# Side-chain substitutions in a minibinder against Selenomonas cytidine deaminase

The target was cytidine deaminase from Selenomonas, an enzyme of the family that converts cytidine to uridine. Its site comprised one face of a helix, bearing both charged and nonpolar side chains, together with neighbouring strands and loops.

Target sequence: MVKASRTGFILAKERLFMLNEEIVDSMVRAAMKAMDNAYVPYGGHPVGACALAADGTLYTGVNIENAVARLSVAAAEVAMYRAVADGKREFDGVLVISDFERPFVPNGAVLQLLAEFEVPEVIMVNMEGEIEQADLKKLLPYAREPIENSAHED

Starting binder, 65 residues: MSLRRKISPATRAVIEVAKIPDPAEARRGFARIAERVLAETGSVEEVKELKEVFEAATRYHERRR

Backbone model:
């Protein structure tokens, strides 16, 4: 909580820039290499993603198009699913890289997935090297909250 | 929320030279970046990582023509 100051927030909650430049750079490199494997035969744009688990492990993902559009899977979804399947539950951030002229903002369904695991930061990069970072709640301010111990009574 | 952080200068430079259509020119551009990075950091491992990024980026552009 930011009870005292911005410094208190940094120590308690990790800074707005809690992912340092070295880590972000590693995530960009991983996502860009993964992007090579995107499956986009139906004219979509390739997207690469990298999820950073709290223990420092990186998980990459790429978008996978399907002839039935609703079965297509976003890159960030793949990265998150791989991480969760490997037992990870806490994340420091997710990065997406795409070939759009402006950094690509993940769609609402993807943002809700990230909210489920309380991913604090989304990093959006394009192939021109432009980068934007945002708190997840700025991108999806009214996300549905994860199932918490709300089943509790007294 | 505007741009708050930047990709490292080395990674950004690699992304830029990978856009060069002429493969020989692109490779010369990468060689200059690699030489500079090695001089600045002494890290063969970083140069190796940058080379992998360069190759992935050039394949991306080749597919897009």
């Amino acid at each position: 909580m930011v009870k005292a100051s911005r410094t208190g927030f940094i120590l308690a909650k990790e800074r707005l820039f809690m992912l340092n430049e070295e880590i972000v750079d590693s995530m960009v490199r991983a996502a860009m290499k993964a992007m090579d494997n995107a499956y986009v035969p139906y004219g979509g744009h390739p997207v690469g993603a990298c999820a950073l688990a709290a223990d420092g492990t990186l998980y990459t993902g790429v978008n996978i198009e399907n002839a039935v559009a609703r079965l297509s899977v976003a890159a960030a979804e793949v990265a998150m699913y791989r991480a969760v399947a490997d037992g990870k539950r806490e994340f420091d951030g997710v990065l997406v890289i795409s070939d759009f002229e402006r950094p690509f903002v993940p769609n609402g369904a993807v943002l809700q997935l990230l909210a489920e695991f309380e991913v604090p930061e989304v990093i959006m990069v394009n192939m021109e090297g432009e980068i934007e970072q945002a708190d997840l709640k700025k991108l999806l301010p009214y996300a549905r909250e994860p199932i918490e111990n709300s089943a509790h009574e007294d | 929320m505007s741009l708050r952080r930047k990709i490292s200068p080395a990674t950004r430079a690699v992304i830029e030279v990978a856009k060069i259509p002429d493969p020989a020119e692109a490779r010369r551009g990468f060689a200059r970046i690699a030489e500079r990075v090695l001089a600045e950091t002494g890290s063969v491992e970083e140069v190796k990582e940058l080379k992998e990024v360069f190759e992935a980026a050039t394949r991306y552009h080749e597919r897009r023509r």

All structures and binding effects described here were predicted by computation, not measured in a laboratory. Each step was made on, and compared with, the best design so far, called the reference.

## 1. K6->L

Binder K6, in the N-terminal loop, only grazed target E21 and I131. With leucine in its place, computed binding went up, and the variant became the reference. L6 lay against target E21 and V24, suggesting that a nonpolar side chain suited this patch better than a flexible, charged one.

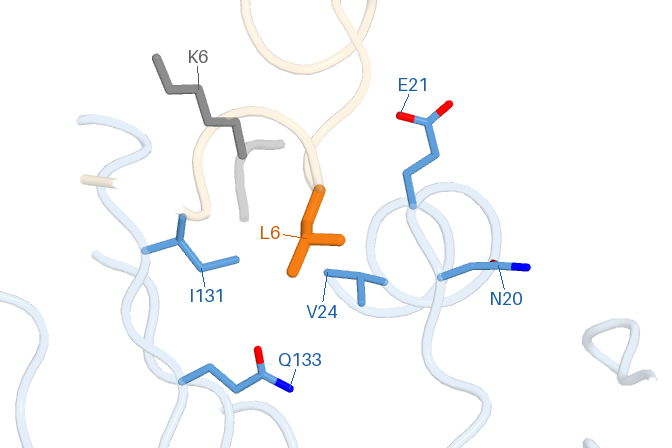
K6->L with target N20, E21, V24, I131 and Q133, showing the old side chain in gray, the new one in orange and target residues in blue. Here and below, any dashes link polar atoms that lie close in one sampled model; a bond that most other predictions lack is treated as absent in the text.

## 2. L50->R

Binder L50, on helix 3, rested against target R29. The arginine variant was predicted to bind far more weakly and was dropped. It could not be placed reliably on the target, so its contacts were unknown. Replacing nonpolar packing with a positive charge beside the target's arginine was a plausible cause.

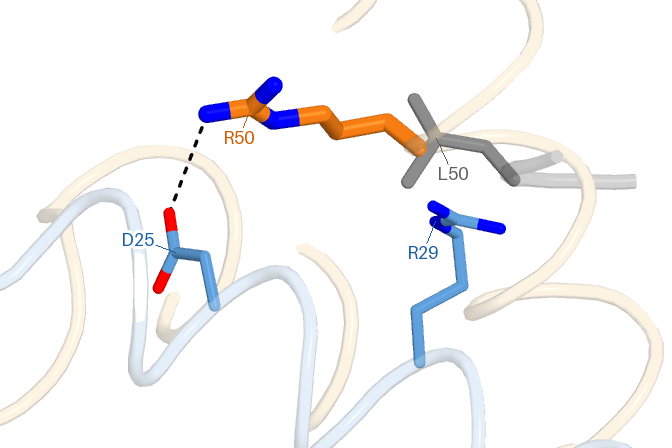
L50->R with target D25 and R29.

## 3. Y60->E

On binder helix 3, Y60 sat against target P46, D99 and M127. Glutamate greatly reduced predicted binding, and tyrosine stayed. No dependable model of the complex emerged. The substitution removed a broad aromatic surface and may also have brought a like charge close to target D99.

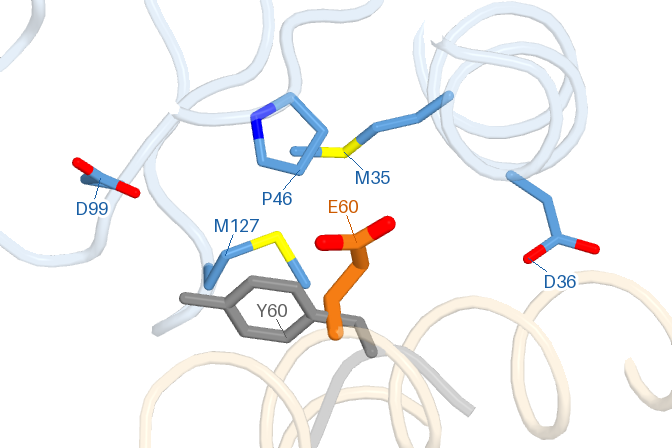
Y60->E with target M35, D36, P46, D99 and M127.

## 4. R64->K

Near the end of helix 3, binder R64 formed a salt bridge with target D99. The lysine variant underperformed in silico and was set aside. K64 kept the bridge, so the contacts did not explain the difference, although arginine's broader charged group may engage a carboxylate more favorably.

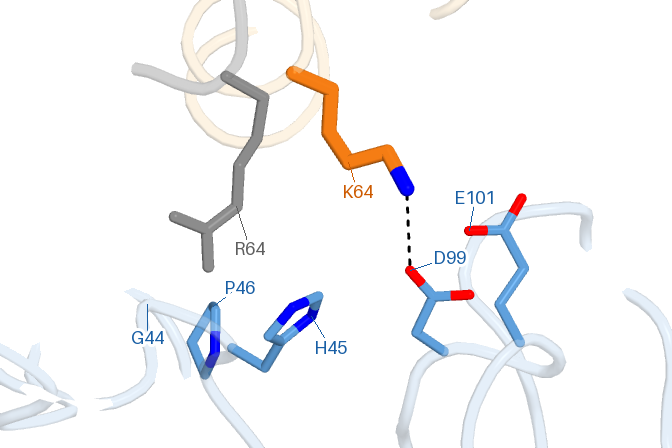
R64->K with target H45, P46, D99 and E101.

## 5. I15->H

Binder I15, on helix 1, contacted target M32 and G129. Histidine was predicted to impair binding severely and was not adopted. The variant's position on the target was uncertain. A flat, polar ring was probably a poor replacement for a branched hydrocarbon against methionine.

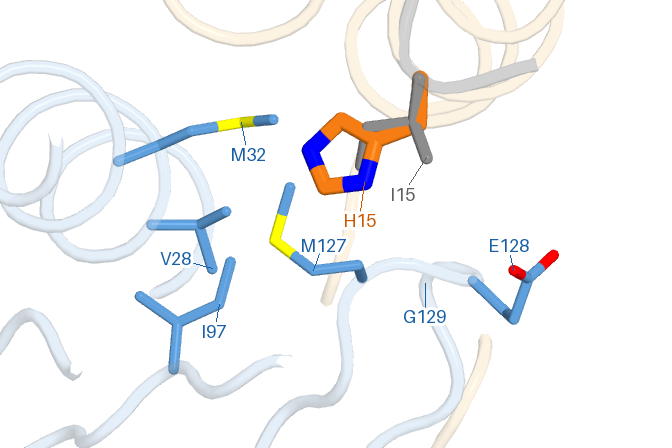
I15->H with target V28, M32, M127, E128 and G129.

## 6. L6->R

The leucine at binder position 6 lay against target E21 and V24. Computed binding went down with arginine, and the reference was kept. R6 only brushed target E21 and I131, while binder R12 lost its hydrogen bond to the backbone of target G129. Like the original lysine, arginine appeared unable to match leucine's packing.

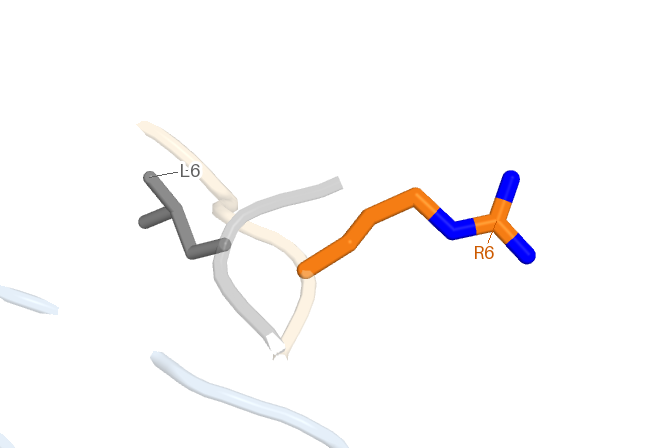
L6->R with the old binder laid onto the new pose and no target residue near enough to be drawn.

## 7. L3->R/I7->L

In the binder's N-terminal loop, L3 contacted target E132 and Q133, and I7 contacted target V28 and I131. Predicted binding was essentially unchanged, and neither substitution was carried forward. R3 made a backbone-to-backbone hydrogen bond with target I131, and L7 met target V28, G129 and I131. Elsewhere, binder S8 lost its packing against target D25, and binder R12 its hydrogen bond to target G129. Gains and losses may have cancelled, but the separate effects were unresolved.

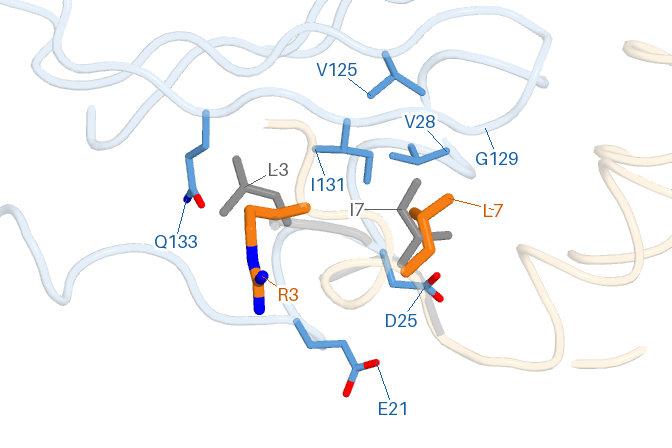
L3->R/I7->L with target V28, G129, I131 and Q133.

## 8. Y60->K

Lysine replaced binder Y60, which covered target P46, D99 and M127. The variant underperformed by a wide margin in silico and was discarded. It had no reliable bound arrangement. Since a positive charge fared as poorly as a negative one, loss of the tyrosine's packing was a likelier common cause than repulsion from target D99.

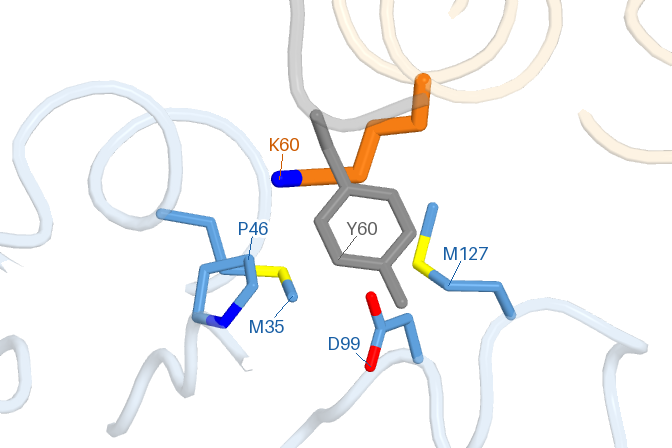
Y60->K with target M35, P46, D99 and M127.

## 9. R5->D

Binder R5, in the N-terminal loop, made only marginal contact with target E21. Aspartate was predicted to improve binding and entered the reference. D5 was just as peripheral, and the contacts offered no explanation. An effect on loop conformation or overall charge was possible.

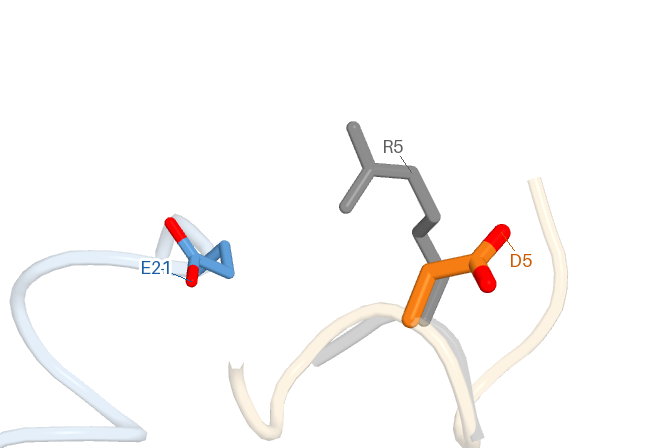
R5->D with target E21.

## 10. L6->R

In the reference now carrying D5, binder L6 touched target N20, V24 and I131. With arginine, computed binding went down sharply, so leucine remained. R6 retained contact with target V24, formed a salt bridge with target E121, and hydrogen-bonded to target Q133 and the backbone of target L19. Binder S8 lost its packing against target D25. The new polar contacts may not have repaid the cost of drawing a charged group out of water at a partly nonpolar patch.

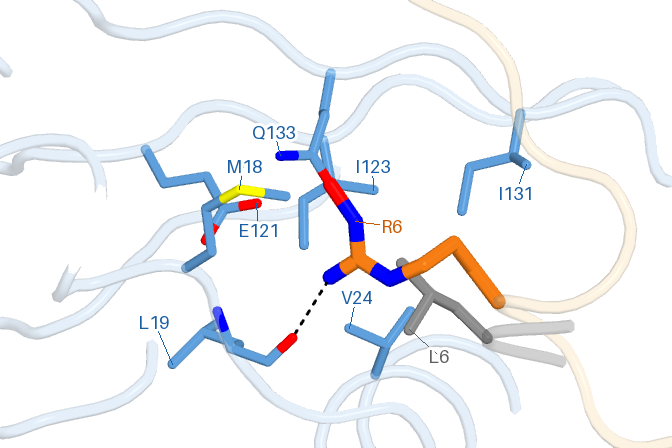
L6->R with target L19, V24, E121, I131 and Q133.

## 11. R63->K

Binder R63, on helix 3, formed a salt bridge with target D36. The lysine variant performed about as well as the reference in silico and did not replace it. K63 had no persistent target contact, which suggested that this bridge contributed little.

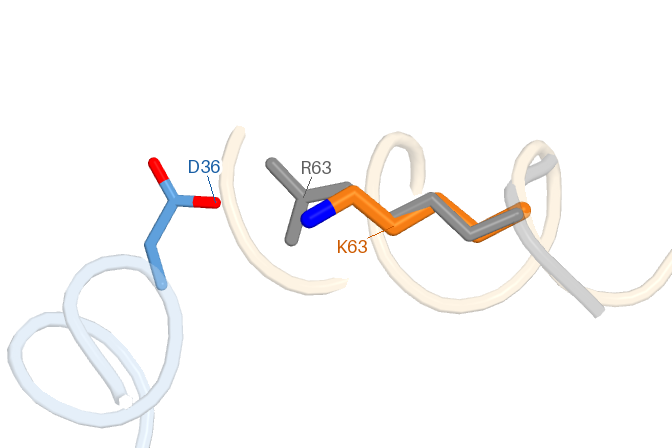
R63->K with target D36.

## 12. E49->D

On helix 3, binder E49 paired with target R29 through a salt bridge. The aspartate variant was predicted to bind more tightly and became the reference. D49 bridged to both R29 and K33 of the target. Binder V53 also gained contact with target K33, and binder L6 a backbone hydrogen bond with target D25, while binder S8 lost a hydrogen bond to target R29. The shorter side chain probably held its charge more favorably between the basic residues.

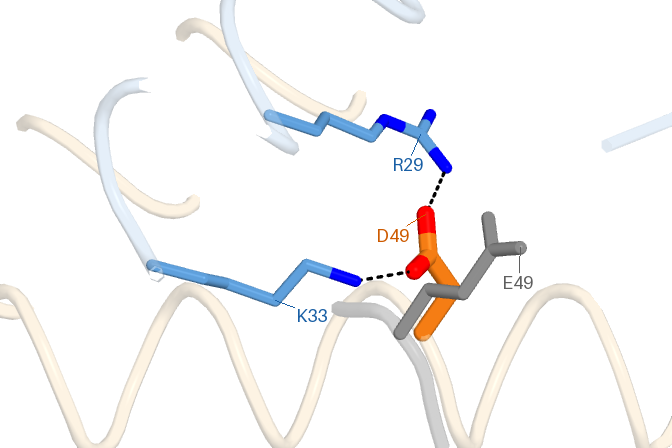
E49->D with target R29 and K33.

## 13. I20->K/A57->L

Binder I20, in a loop, had no lasting contact with the target, and binder A57, on helix 3, scarcely reached target M32. Predicted binding was improved, and both substitutions were carried forward. K20 remained uninvolved, whereas L57 settled against target M32. Binder L3, I15 and A56 gained packing with target I131, E128 and D36, respectively. Fuller coverage of the methionine was a plausible contribution, but neither substitution was tested alone.

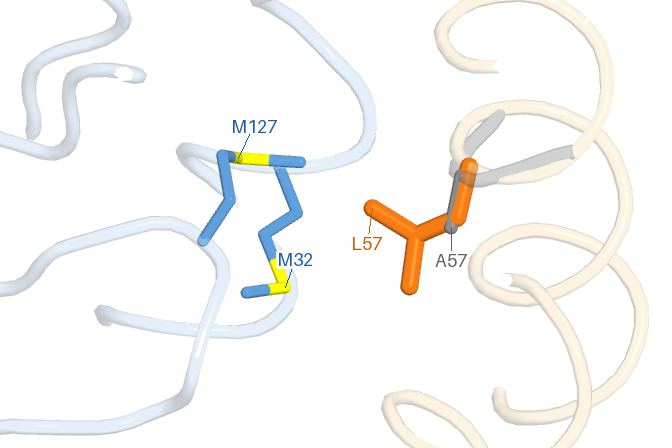
A57->L with target M32 and M127.

## 14. L3->A/L6->R

Binder L3 lay along target strand residues I131, E132 and Q133. Binder L6 contacted target E21, V24 and I131 and shared a backbone hydrogen bond with target D25. Together the substitutions reduced predicted binding, and both leucines stayed. A3 touched only target I131, while R6 again engaged target L19, V24, E121 and Q133. The decline agreed with the earlier arginine variants, though alanine's share could not be separated.

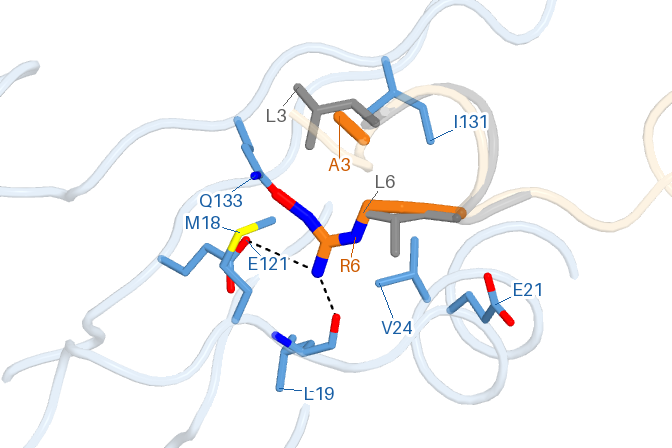
L3->A/L6->R with target L19, V24, E121, I131 and Q133.

## 15. H61->Y

Binder H61, on helix 3, made no consistent contact with the target. Tyrosine left computed binding about level, and histidine was retained. Y61 only skimmed target M127 and E128, and binder K19 gained packing against target E128. The position was probably too peripheral for the larger ring to matter.

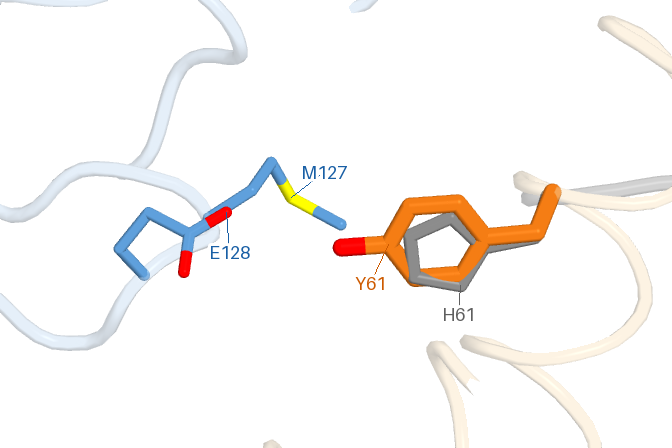
H61->Y with target M127 and E128.

## 16. I15->D

In this reference, binder I15 rested against target M32 and E128. Aspartate was predicted to impair binding greatly and was rejected. D15 hardly reached target M32. The binder's N-terminus also shifted, with L3 leaving target I131, E132 and Q133 for V28 and V125. As with histidine, the likely problem was a polar group displacing nonpolar packing, here perhaps worsened by repulsion from target E128.

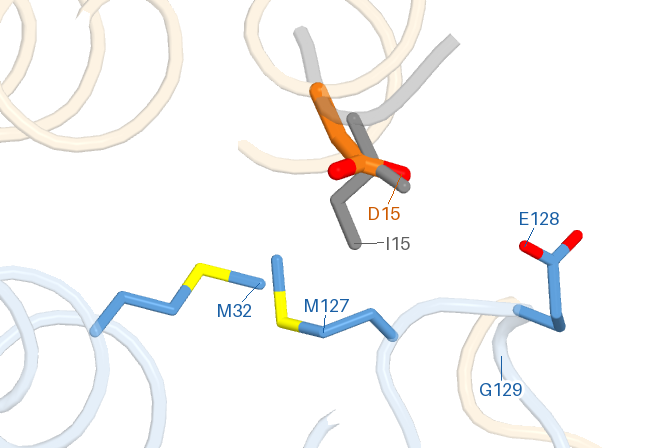
I15->D with target M32, M127, E128 and G129.

## The final design and what the target favors

The best design was the reference from step 13, carrying R5->D/K6->L/I20->K/E49->D/A57->L. It far outperformed the starting binder in silico, and its interface was predicted with confidence.

Final sequence: MSLRDLISPATRAVIEVAKKPDPAEARRGFARIAERVLAETGSVEEVKDLKEVFEALTRYHERRR

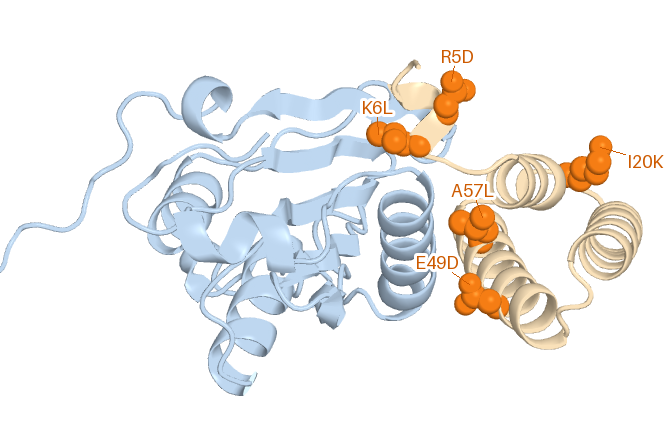
The whole final complex, with the target in pale blue, the binder in pale orange and side chains that differ from the start as orange spheres.

The predictions favored nonpolar side chains along the target helix: binder L6 against target V24, I15 against target M32, and L50 against target R29. They also favored tyrosine at binder position 60, where it covered target P46 and M127 and hydrogen-bonded to target D99. Binder L57 added packing at target M32, although its predicted benefit was seen only together with K20.

Around this packing, the predictions favored complementary charges of a particular shape: aspartate over glutamate at binder position 49, facing target R29 and K33, and arginine over lysine at position 64, facing target D99. Aspartate was also preferred at position 5, for unclear reasons. Binder S8 and T11 hydrogen-bonded to target D25 in the model but were never varied, and the substitutions at positions 61 and 63 made little difference.

The changes to avoid, according to the predictions, were charged or polar replacements at binder positions 6, 15 and 50 and charged replacements for Y60. At position 6, that held even when the replacement formed new hydrogen bonds and a salt bridge.